Side-chain choices in a minibinder against a TfoX N-terminal domain-containing protein

Target, a TfoX N-terminal domain-containing protein: MALDQELVLRLTELLADEPDIGEKRMFGGHAFLVGGHLTVAASRTGGLLVRVDPDEAPALLERDGVEPMVMRGREMRNWLHVAPEAIRSKRQLQPWVRRAVAFVRGL

Starting minibinder, 74 residues: SKAKKVVNFAKDLAKDFPPSPEAPKLLKELGKAVAKSKLSEEDAVQKVFNVAVDNAFSDSKDFLKKALNVIKSQ

A model of the two together, with the target as the first chain:
Amino acid sequence: MALDQELVLRLTELLADEPDIGEKRMFGGHAFLVGGHLTVAASRTGGLLVRVDPDEAPALLERDGVEPMVMRGREMRNWLHVAPEAIRSKRQLQPWVRRAVAFVRGL
Amino acid sequence: SKAKKVVNFAKDLAKDFPPSPEAPKLLKELGKAVAKSKLSEEDAVQKVFNVAVDNAFSDSKDFLKKALNVIKSQ
């Protein structure tokens, strides 16, 4: 609960200048839409759910604290879960948000 | 079965949208469409998931109608 609130505020701040931002409850957590596309979310259990280019996903999965997003035992293509310890600073979080926005804007 | 597994996945996703009395019928229709499709279970699951994340729906009926149409178009 508290971690979701802090991450939600950090994501809101990082997305403040993006046009066409939406928010909704999804995956038990708090999700942000960019141009009608769900882009990032604060996970109910902690950490960041982030949408990425599938061509980039294999390299990103090599990083500590990065794993596939799993729902009902299934890996969701183009979605990663980034552990809280890998996004503690703005310097760590901001590149994930920028990557996700760039991907969905190219859809 | 492939159809049952995809329907169970879609039913779980539908919980993220306001409920609709039409949802049980649409889930049954979705199962029939999945069974007729040549999609693998995993491809069908991914297509249903993409419907949920790329659209704003006012209720589970609208989500399931879109998911059904996407599966039928395969």
């Amino acid at each position: 609960m508290a971690l979701d609130q802090e991450l939600v505020l950090r994501l809101t701040e990082l997305l403040a200048d993006e046009p066409d931002i939406g928010e909704k409850r999804m995956f038990g957590g708090h999700a942000f839409l960019v141009g009608g596309h769900l882009t990032v979310a604060a996970s109910r259990t902690g950490g960041l759910l982030v949408r990425v280019d599938p061509d980039e996903a294999p390299a990103l999965l090599e990083r500590d604290g990065v794993e596939p997003m799993v729902m009902r035992g299934r890996e969701m293509r183009n979605w990663l879960h980034v552990a809280p310890e890998a996004i503690r600073s703005k310097r760590q979080l901001q590149p994930w948000v920028r990557r996700a926005v760039a991907f969905v804007r190219g859809l | 079965s492939k159809a049952k597994k995809v329907v169970n996945f879609a039913k779980d996703l539908a919980k993220d949208f306001p409920p609709s009395p039409e949802a049980p019928k649409l889930l049954k229709e979705l199962g029939k469409a999945v069974a007729k499709s040549k999609l693998s279970e995993e491809d069908a699951v991914q297509k249903v998931f993409n419907v949920a994340v790329d659209n704003a729906f006012s209720d589970s009926k609208d989500f399931l109608k879109k998911a059904l149409n996407v599966i039928k178009s395969q």

The site on the target spans strands and loops. It includes nonpolar side chains (M26, F27, L38, M69, M71, M76 and W79), the loop arginines R72, R74 and R77, and the strand residues K24, H37 and R51. The binder meets it mainly with helices 1 and 3. All structures and outcomes here are computed rather than measured, and real binding may differ. Each candidate is made from the running best, initially the starting design, and compared with it.

1. Q: What does K5E, a charge reversal in helix 1, do? A: Predicted affinity increases. The binder's K5 only grazes target R74, a like charge, whereas E5 forms a salt bridge with it. Replacing a repulsion with an attraction is the likely source of the gain. This candidate becomes the running best.

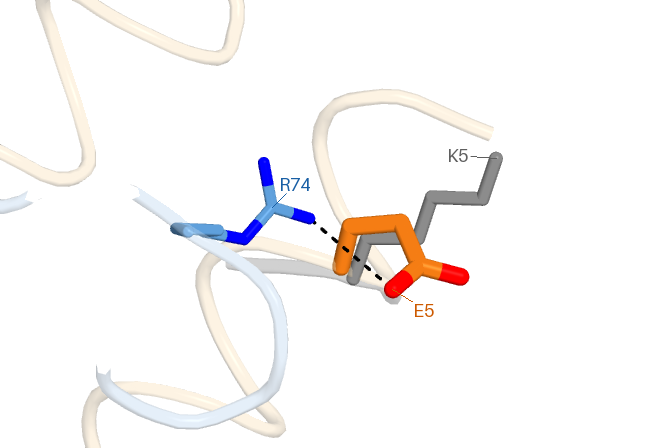
K5E beside target R74, with the old side chain in gray, the new one in orange and the target residue in blue. Throughout, dashed lines are the polar contacts of just the one model drawn; the discussion ignores those that don't recur across predictions.

2. Q: How does D12V/V45Q, with edits in helices 1 and 3, fare? A: It is computed to be strongly unfavorable. The binder adopts a different pose: position 12 leaves target R72 for L33, and position 45 goes from resting on target R74 to brushing F27. Both edits plausibly loosen the hold on the arginine-rich loop, but their shares cannot be separated. Neither is kept.

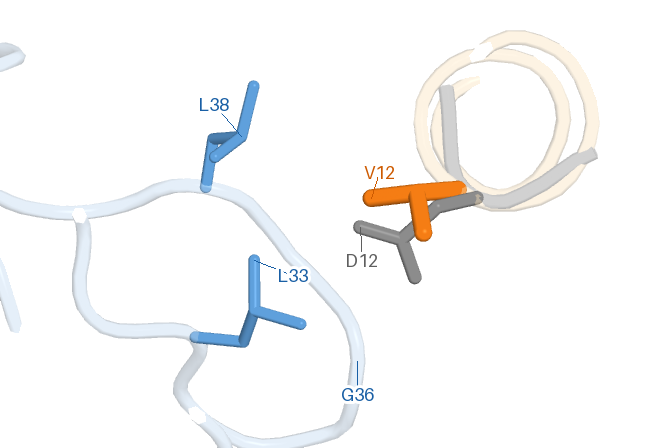
D12V with target L33, G36 and L38, the old binder laid onto the new pose.

3. Q: What follows from N8A/N50Q, also in helices 1 and 3? A: The pair is computed to be favorable. Binder A8, like the asparagine before it, hardly reaches target R72, and Q50 gives up a faint contact with target R51. Elsewhere, binder F17 settles against target M26. That added nonpolar contact may help, but the edited positions offer no clear explanation. Both edits join K5E in the running best.

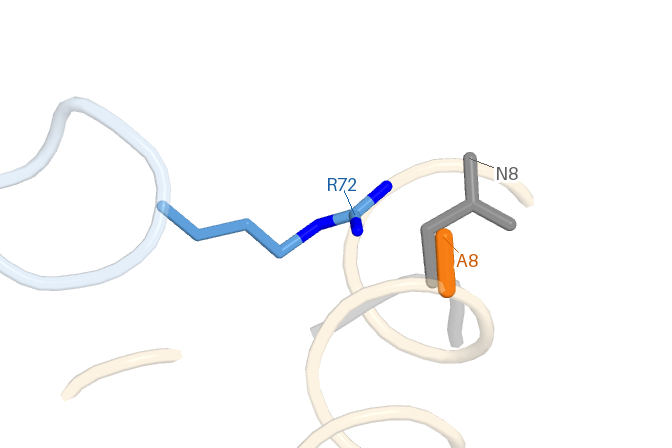
N8A shown with target R72.

4. Q: Does lengthening an acid in helix 1 with D16E matter? A: Predicted affinity is about the same. Either side chain lies against target M26 and hydrogen-bonds to the backbone of target F27. The glutamate also leans on F27, while binder F17 loses its contact with M26, so the changes may cancel. The running best keeps D16.

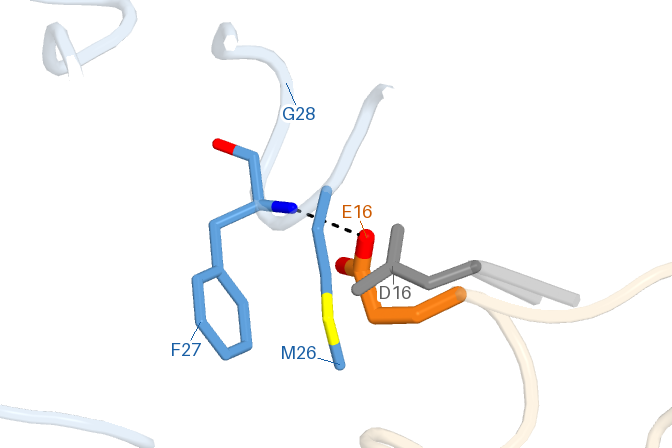
D16E with target M26, F27 and G28.

5. Q: What happens when F9Y adds a hydroxyl to a ring in helix 1? A: Predicted affinity decreases. Tyrosine retains the contacts with target M71, R72 and M76 and reaches R74 too, but binder F17 and D54 no longer rest against target M26 and H37, respectively. The polar hydroxyl may sit poorly beside the methionines and shift the fit elsewhere. F9 stays.

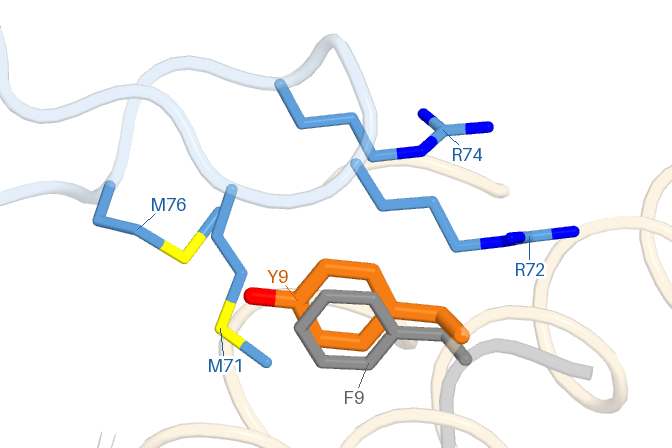
F9Y among target M71, R72, R74 and M76.

6. Q: How does A8D/L13F, both in helix 1, compare? A: It is computed to be unfavorable. Position 8 remains at the fringe of target R72, while F13 extends the leucine's contact with target M71 to M26 and F27. Binder V53 gains target F27, but binder F49 loses target M69. The bulkier residue at 13 may disturb the neighboring fit, though this pair alone cannot show that. Both edits are dropped.

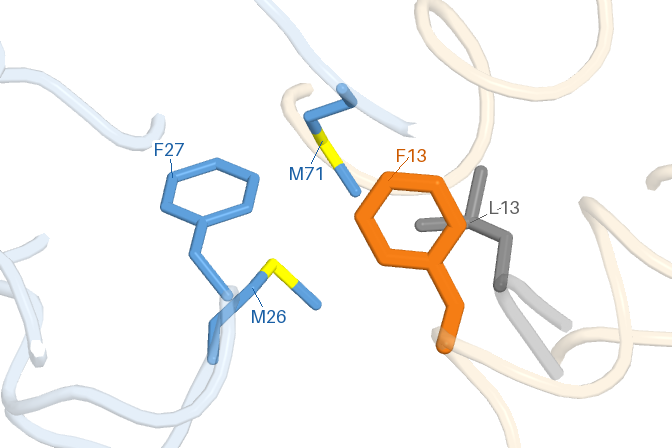
L13F with target M26, F27 and M71.

7. Q: What is the effect of Q46H/F49L in helix 3? A: Predicted affinity decreases sharply. H46 still touches target R77 but lacks the glutamine's hydrogen bonds to the backbone of target E75 and R77. L49 holds target F27 and M76 but falls short of M69, M71 and W79. New hydrogen bonds to target G28 and K24 apparently cannot compensate. Either edit could account for much of the loss, and neither is retained.

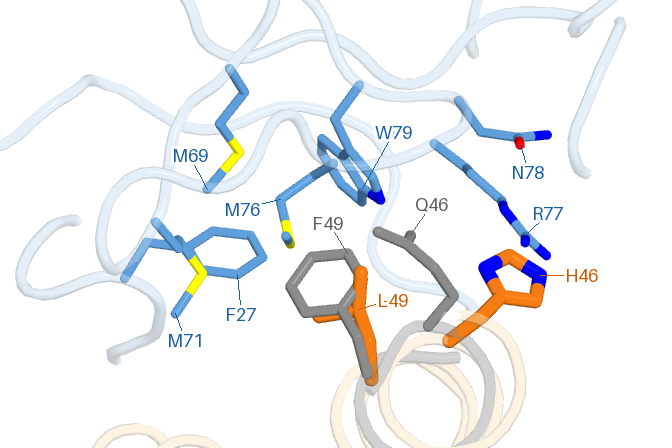
Q46H/F49L with target F27, M69, M71, M76, R77, N78 and W79.

8. Q: What about F49Y on its own? A: This edit is computed to be unfavorable. The tyrosine keeps target F27, M71, M76 and W79 and adds a hydrogen bond to W79, but it loses M69. Placing a hydroxyl in such nonpolar surroundings probably costs more than the hydrogen bond returns. The running best keeps F49.

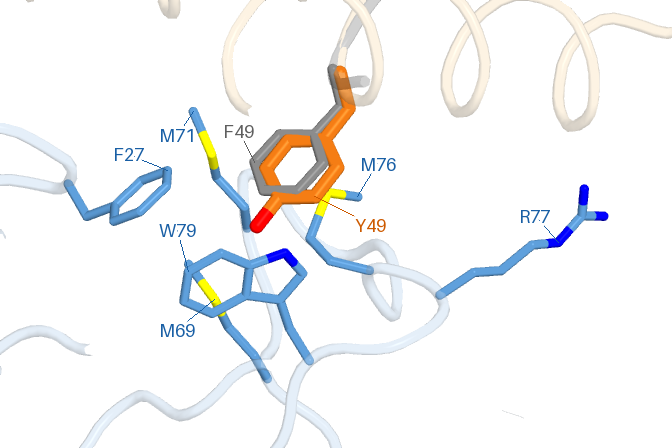
F49Y among target F27, M69, M71, M76, R77 and W79.

9. Q: What does A56P/F57I do in the loop after helix 3? A: It is computed to be roughly neutral. Proline gives up the alanine's glancing contact with target G36, and isoleucine just reaches target K24, where phenylalanine has no consistent partner. These positions seem too peripheral for the exchange to matter. The running best is unchanged.

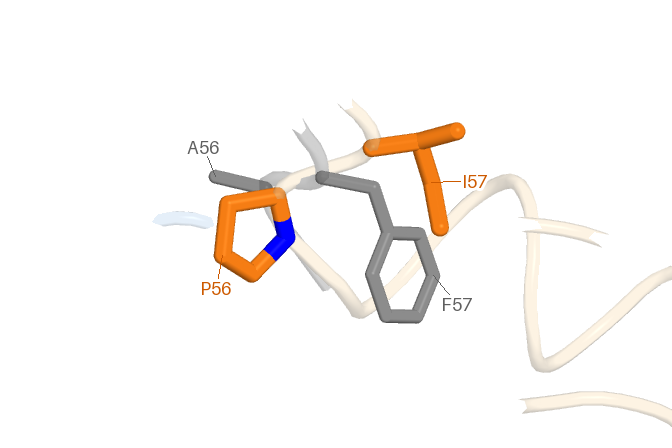
A56P/F57I, with no target residue near enough to be drawn.

10. Q: And A56P/S73K, which pairs that proline with an edit in helix 4? A: Predicted affinity hardly moves. Binder P56 skims target L33 and G36, much as alanine skims G36, and position 73 makes no lasting contact as serine or lysine. The added positive charge presumably lies outside the interface. Neither edit is carried forward.

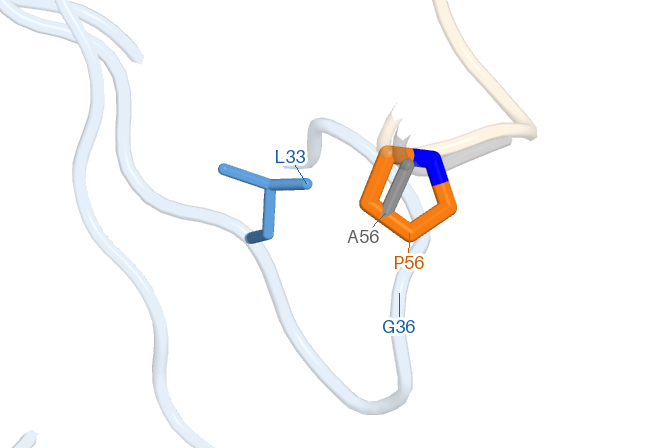
A56P near target L33 and G36.

11. Q: How does D43E, which preserves the charge in helix 3, turn out? A: Predicted affinity decreases. Binder D43 forms a salt bridge with target R77, whereas E43 finds no stable partner on the target. The extra methylene likely carries the carboxylate out of position, so matching the charge is not enough here. D43 stays.

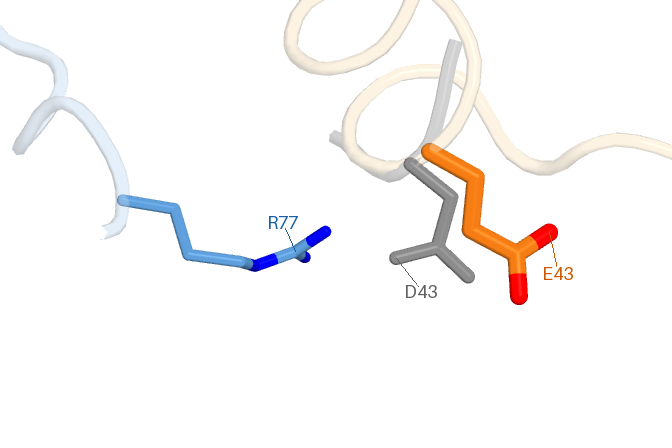
D43E shown with target R77.

12. Q: What results from F49D, an acid in place of the ring in helix 3? A: The edit is computed to be highly unfavorable. Phenylalanine nestles among target F27, M69, M71, M76 and W79. With aspartate the binder cannot be placed reliably, so its new contacts are unknown. A short, charged side chain would be expected to leave this nonpolar patch unfilled and be costly to bury. The candidate is set aside.

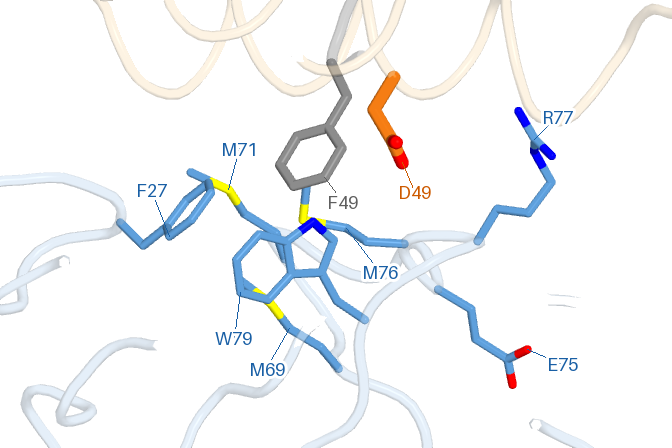
F49D with target F27, M69, M71, E75, M76, R77 and W79.

13. Q: How does F9E, an acid in place of the ring in helix 1, fare? A: Predicted affinity decreases. E9 makes a salt bridge with target R72 but gives up target M71 and M76, and the bridge from binder E5 to target R74 also goes. Binder E42 moves up against R74, yet the gains apparently do not replace a ring lying on the methionines. F9 is retained.

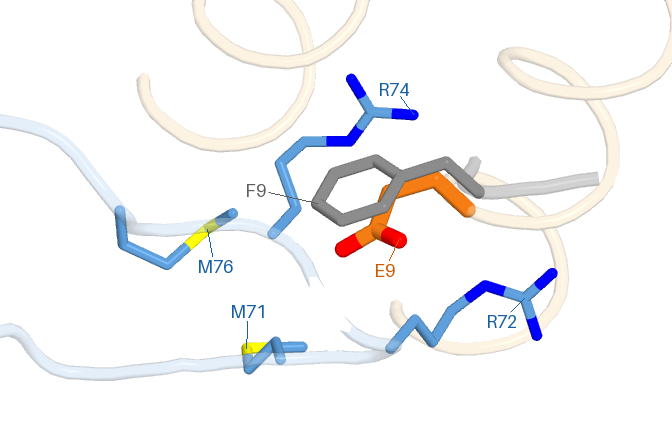
F9E with target M71, R72, R74 and M76.

14. Q: What does D16E/V45A, in helices 1 and 3, produce? A: The combination is computed to be unfavorable. E16 again adds contact with target F27, and A45 still meets target R74. Despite some new contacts elsewhere, binder E5 loses its bridge to R74 and binder V53 loses target W79. Because D16E alone is about neutral, V45A is the likelier cause, perhaps because alanine supports R74 less well than valine. Neither edit is kept.

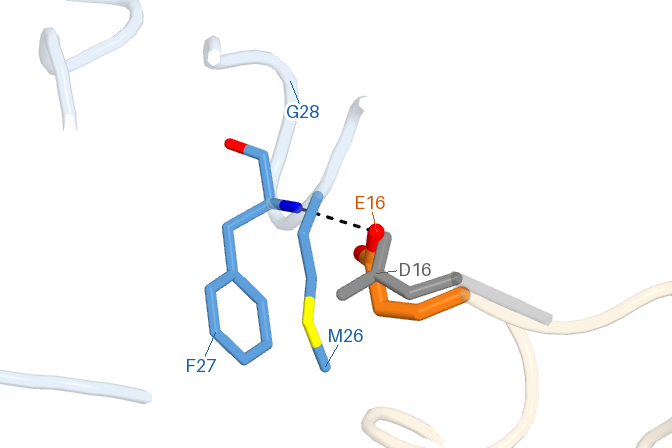
D16E in this candidate, with target M26, F27 and G28.

15. Q: What happens when E42D shortens an acid in helix 3? A: Predicted affinity increases. Binder E42 pairs with target R74 alone, while D42 lies against R74 and forms salt bridges with both R74 and R77. Binder E5 meanwhile switches from R74 to target R72. The shorter side chain seems to spread the binder's negative charge better across the arginines. E42D enters the running best.

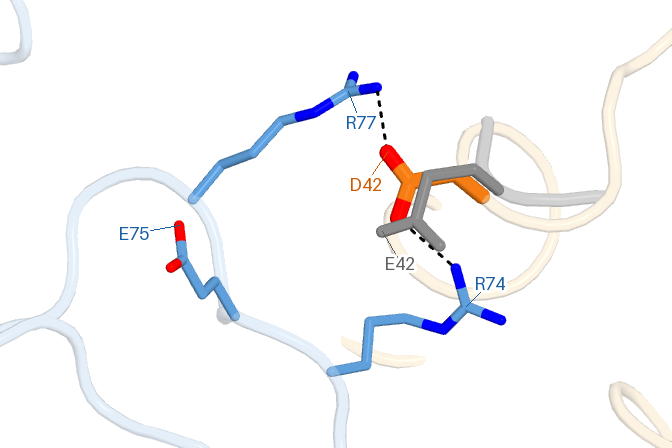
E42D with target R74, E75 and R77.

16. Q: How does V45Q/Q46D, at adjacent positions in helix 3, compare? A: There is a large decrease in predicted affinity. Q45 only brushes target R74, against which valine rests. D46 gains a salt bridge to R74 but forfeits the hydrogen bonds to the backbone of target E75 and R77, and binder E5 loses its bridge to target R72. Extra charge appears a poor substitute for a close fit to this loop, although neither edit is isolated. Both are discarded.

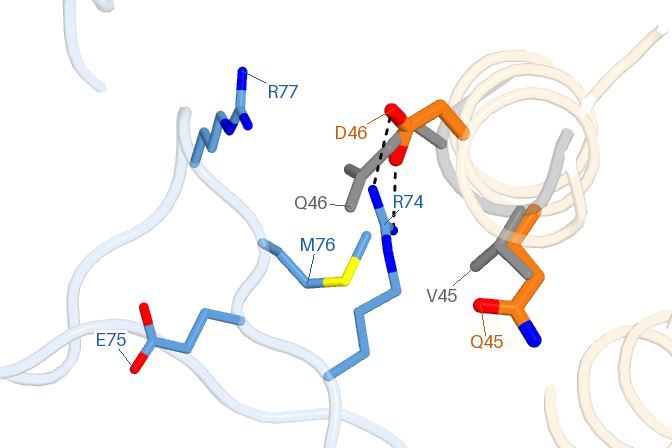
V45Q/Q46D with target R74, E75, M76 and R77.

17. Q: What comes of F9Y/V45Y, a tyrosine in each interface helix? A: It is computed to be very unfavorable. Y9 still meets target M71, R72 and M76, and Y45 still meets R74, so the local contacts explain little. Binder E5 loses its bridge to R72, and binder D54 stops resting against target H37. F9Y alone gives a smaller loss on an earlier running best, suggesting that bulk at 45 adds a penalty. The running best stands.

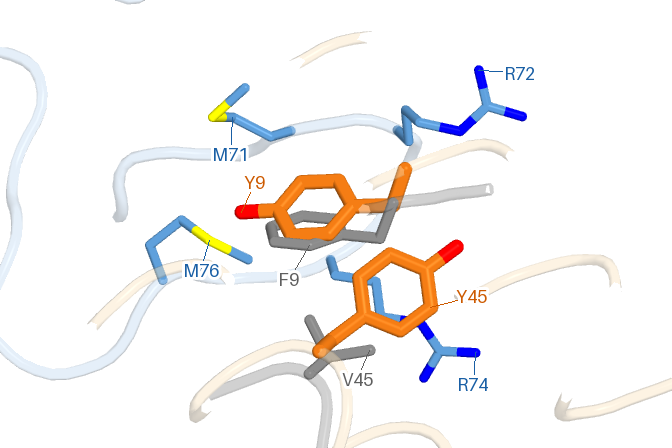
F9Y/V45Y with target M71, R72, R74 and M76.

18. Q: What does A8D do by itself in helix 1? A: Predicted affinity is essentially unchanged. Aspartate turns a marginal contact with target R72 into a salt bridge, which may be redundant because binder E5 and D12 already pair with that arginine. This also points to L13F as the liability in candidate 6, though the running best differs between the two. A8 stays.

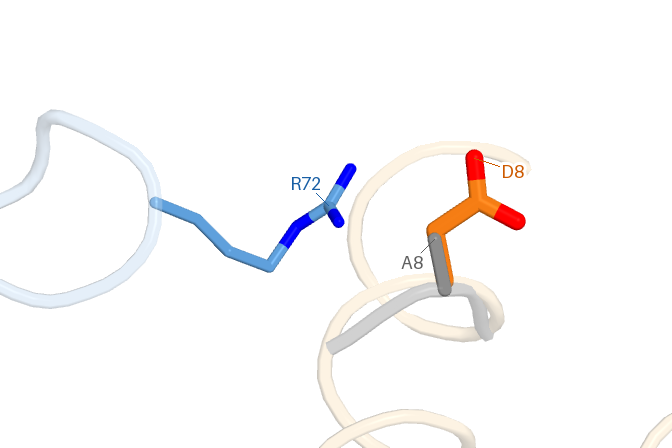
A8D shown with target R72.

The best design overall is candidate 15, which carries K5E/N8A/E42D/N50Q. It is computed to be far more favorable than the start, and its interface is predicted with confidence.

Final sequence: SKAKEVVAFAKDLAKDFPPSPEAPKLLKELGKAVAKSKLSEDDAVQKVFQVAVDNAFSDSKDFLKKALNVIKSQ

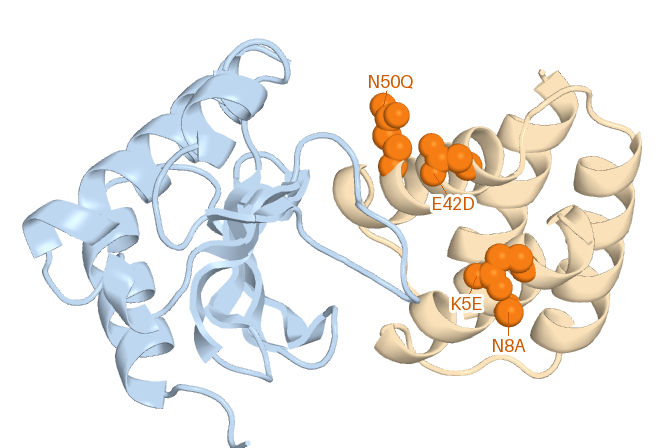
The whole final complex, with the target in pale blue, the binder in pale orange and the side chains that differ from the start as orange spheres.

The predictions favor a binder that covers the target's methionine-rich patch with nonpolar side chains. Phenylalanine is preferred at binder position 49, against target F27, M69, M71, M76 and W79, and at position 9, against target M71 and M76. Binder L13, F17 and V53 extend this surface, and the compact V45 supports target R74.

Around that core, the predictions favor acids of suitable length facing the target's arginines: binder E5 and D12 toward R72, E41 toward R74, D42 toward both R74 and R77, and D43 toward R77. Aspartate does better than glutamate at 42 and 43, while either serves at 16, beside the backbone of target F27. The favored design also keeps Q46 hydrogen-bonded to the backbone of target E75 and R77, and D54 paired with target H37 and R51.

The predictions argue against a hydroxyl or an acid at binder positions 9 and 49. Less certainly, since the evidence comes from paired edits, they argue against replacing D12, V45 or Q46 and against enlarging L13. They show little to gain from a further acid at 8 or from the edits tried at 56, 57 and 73.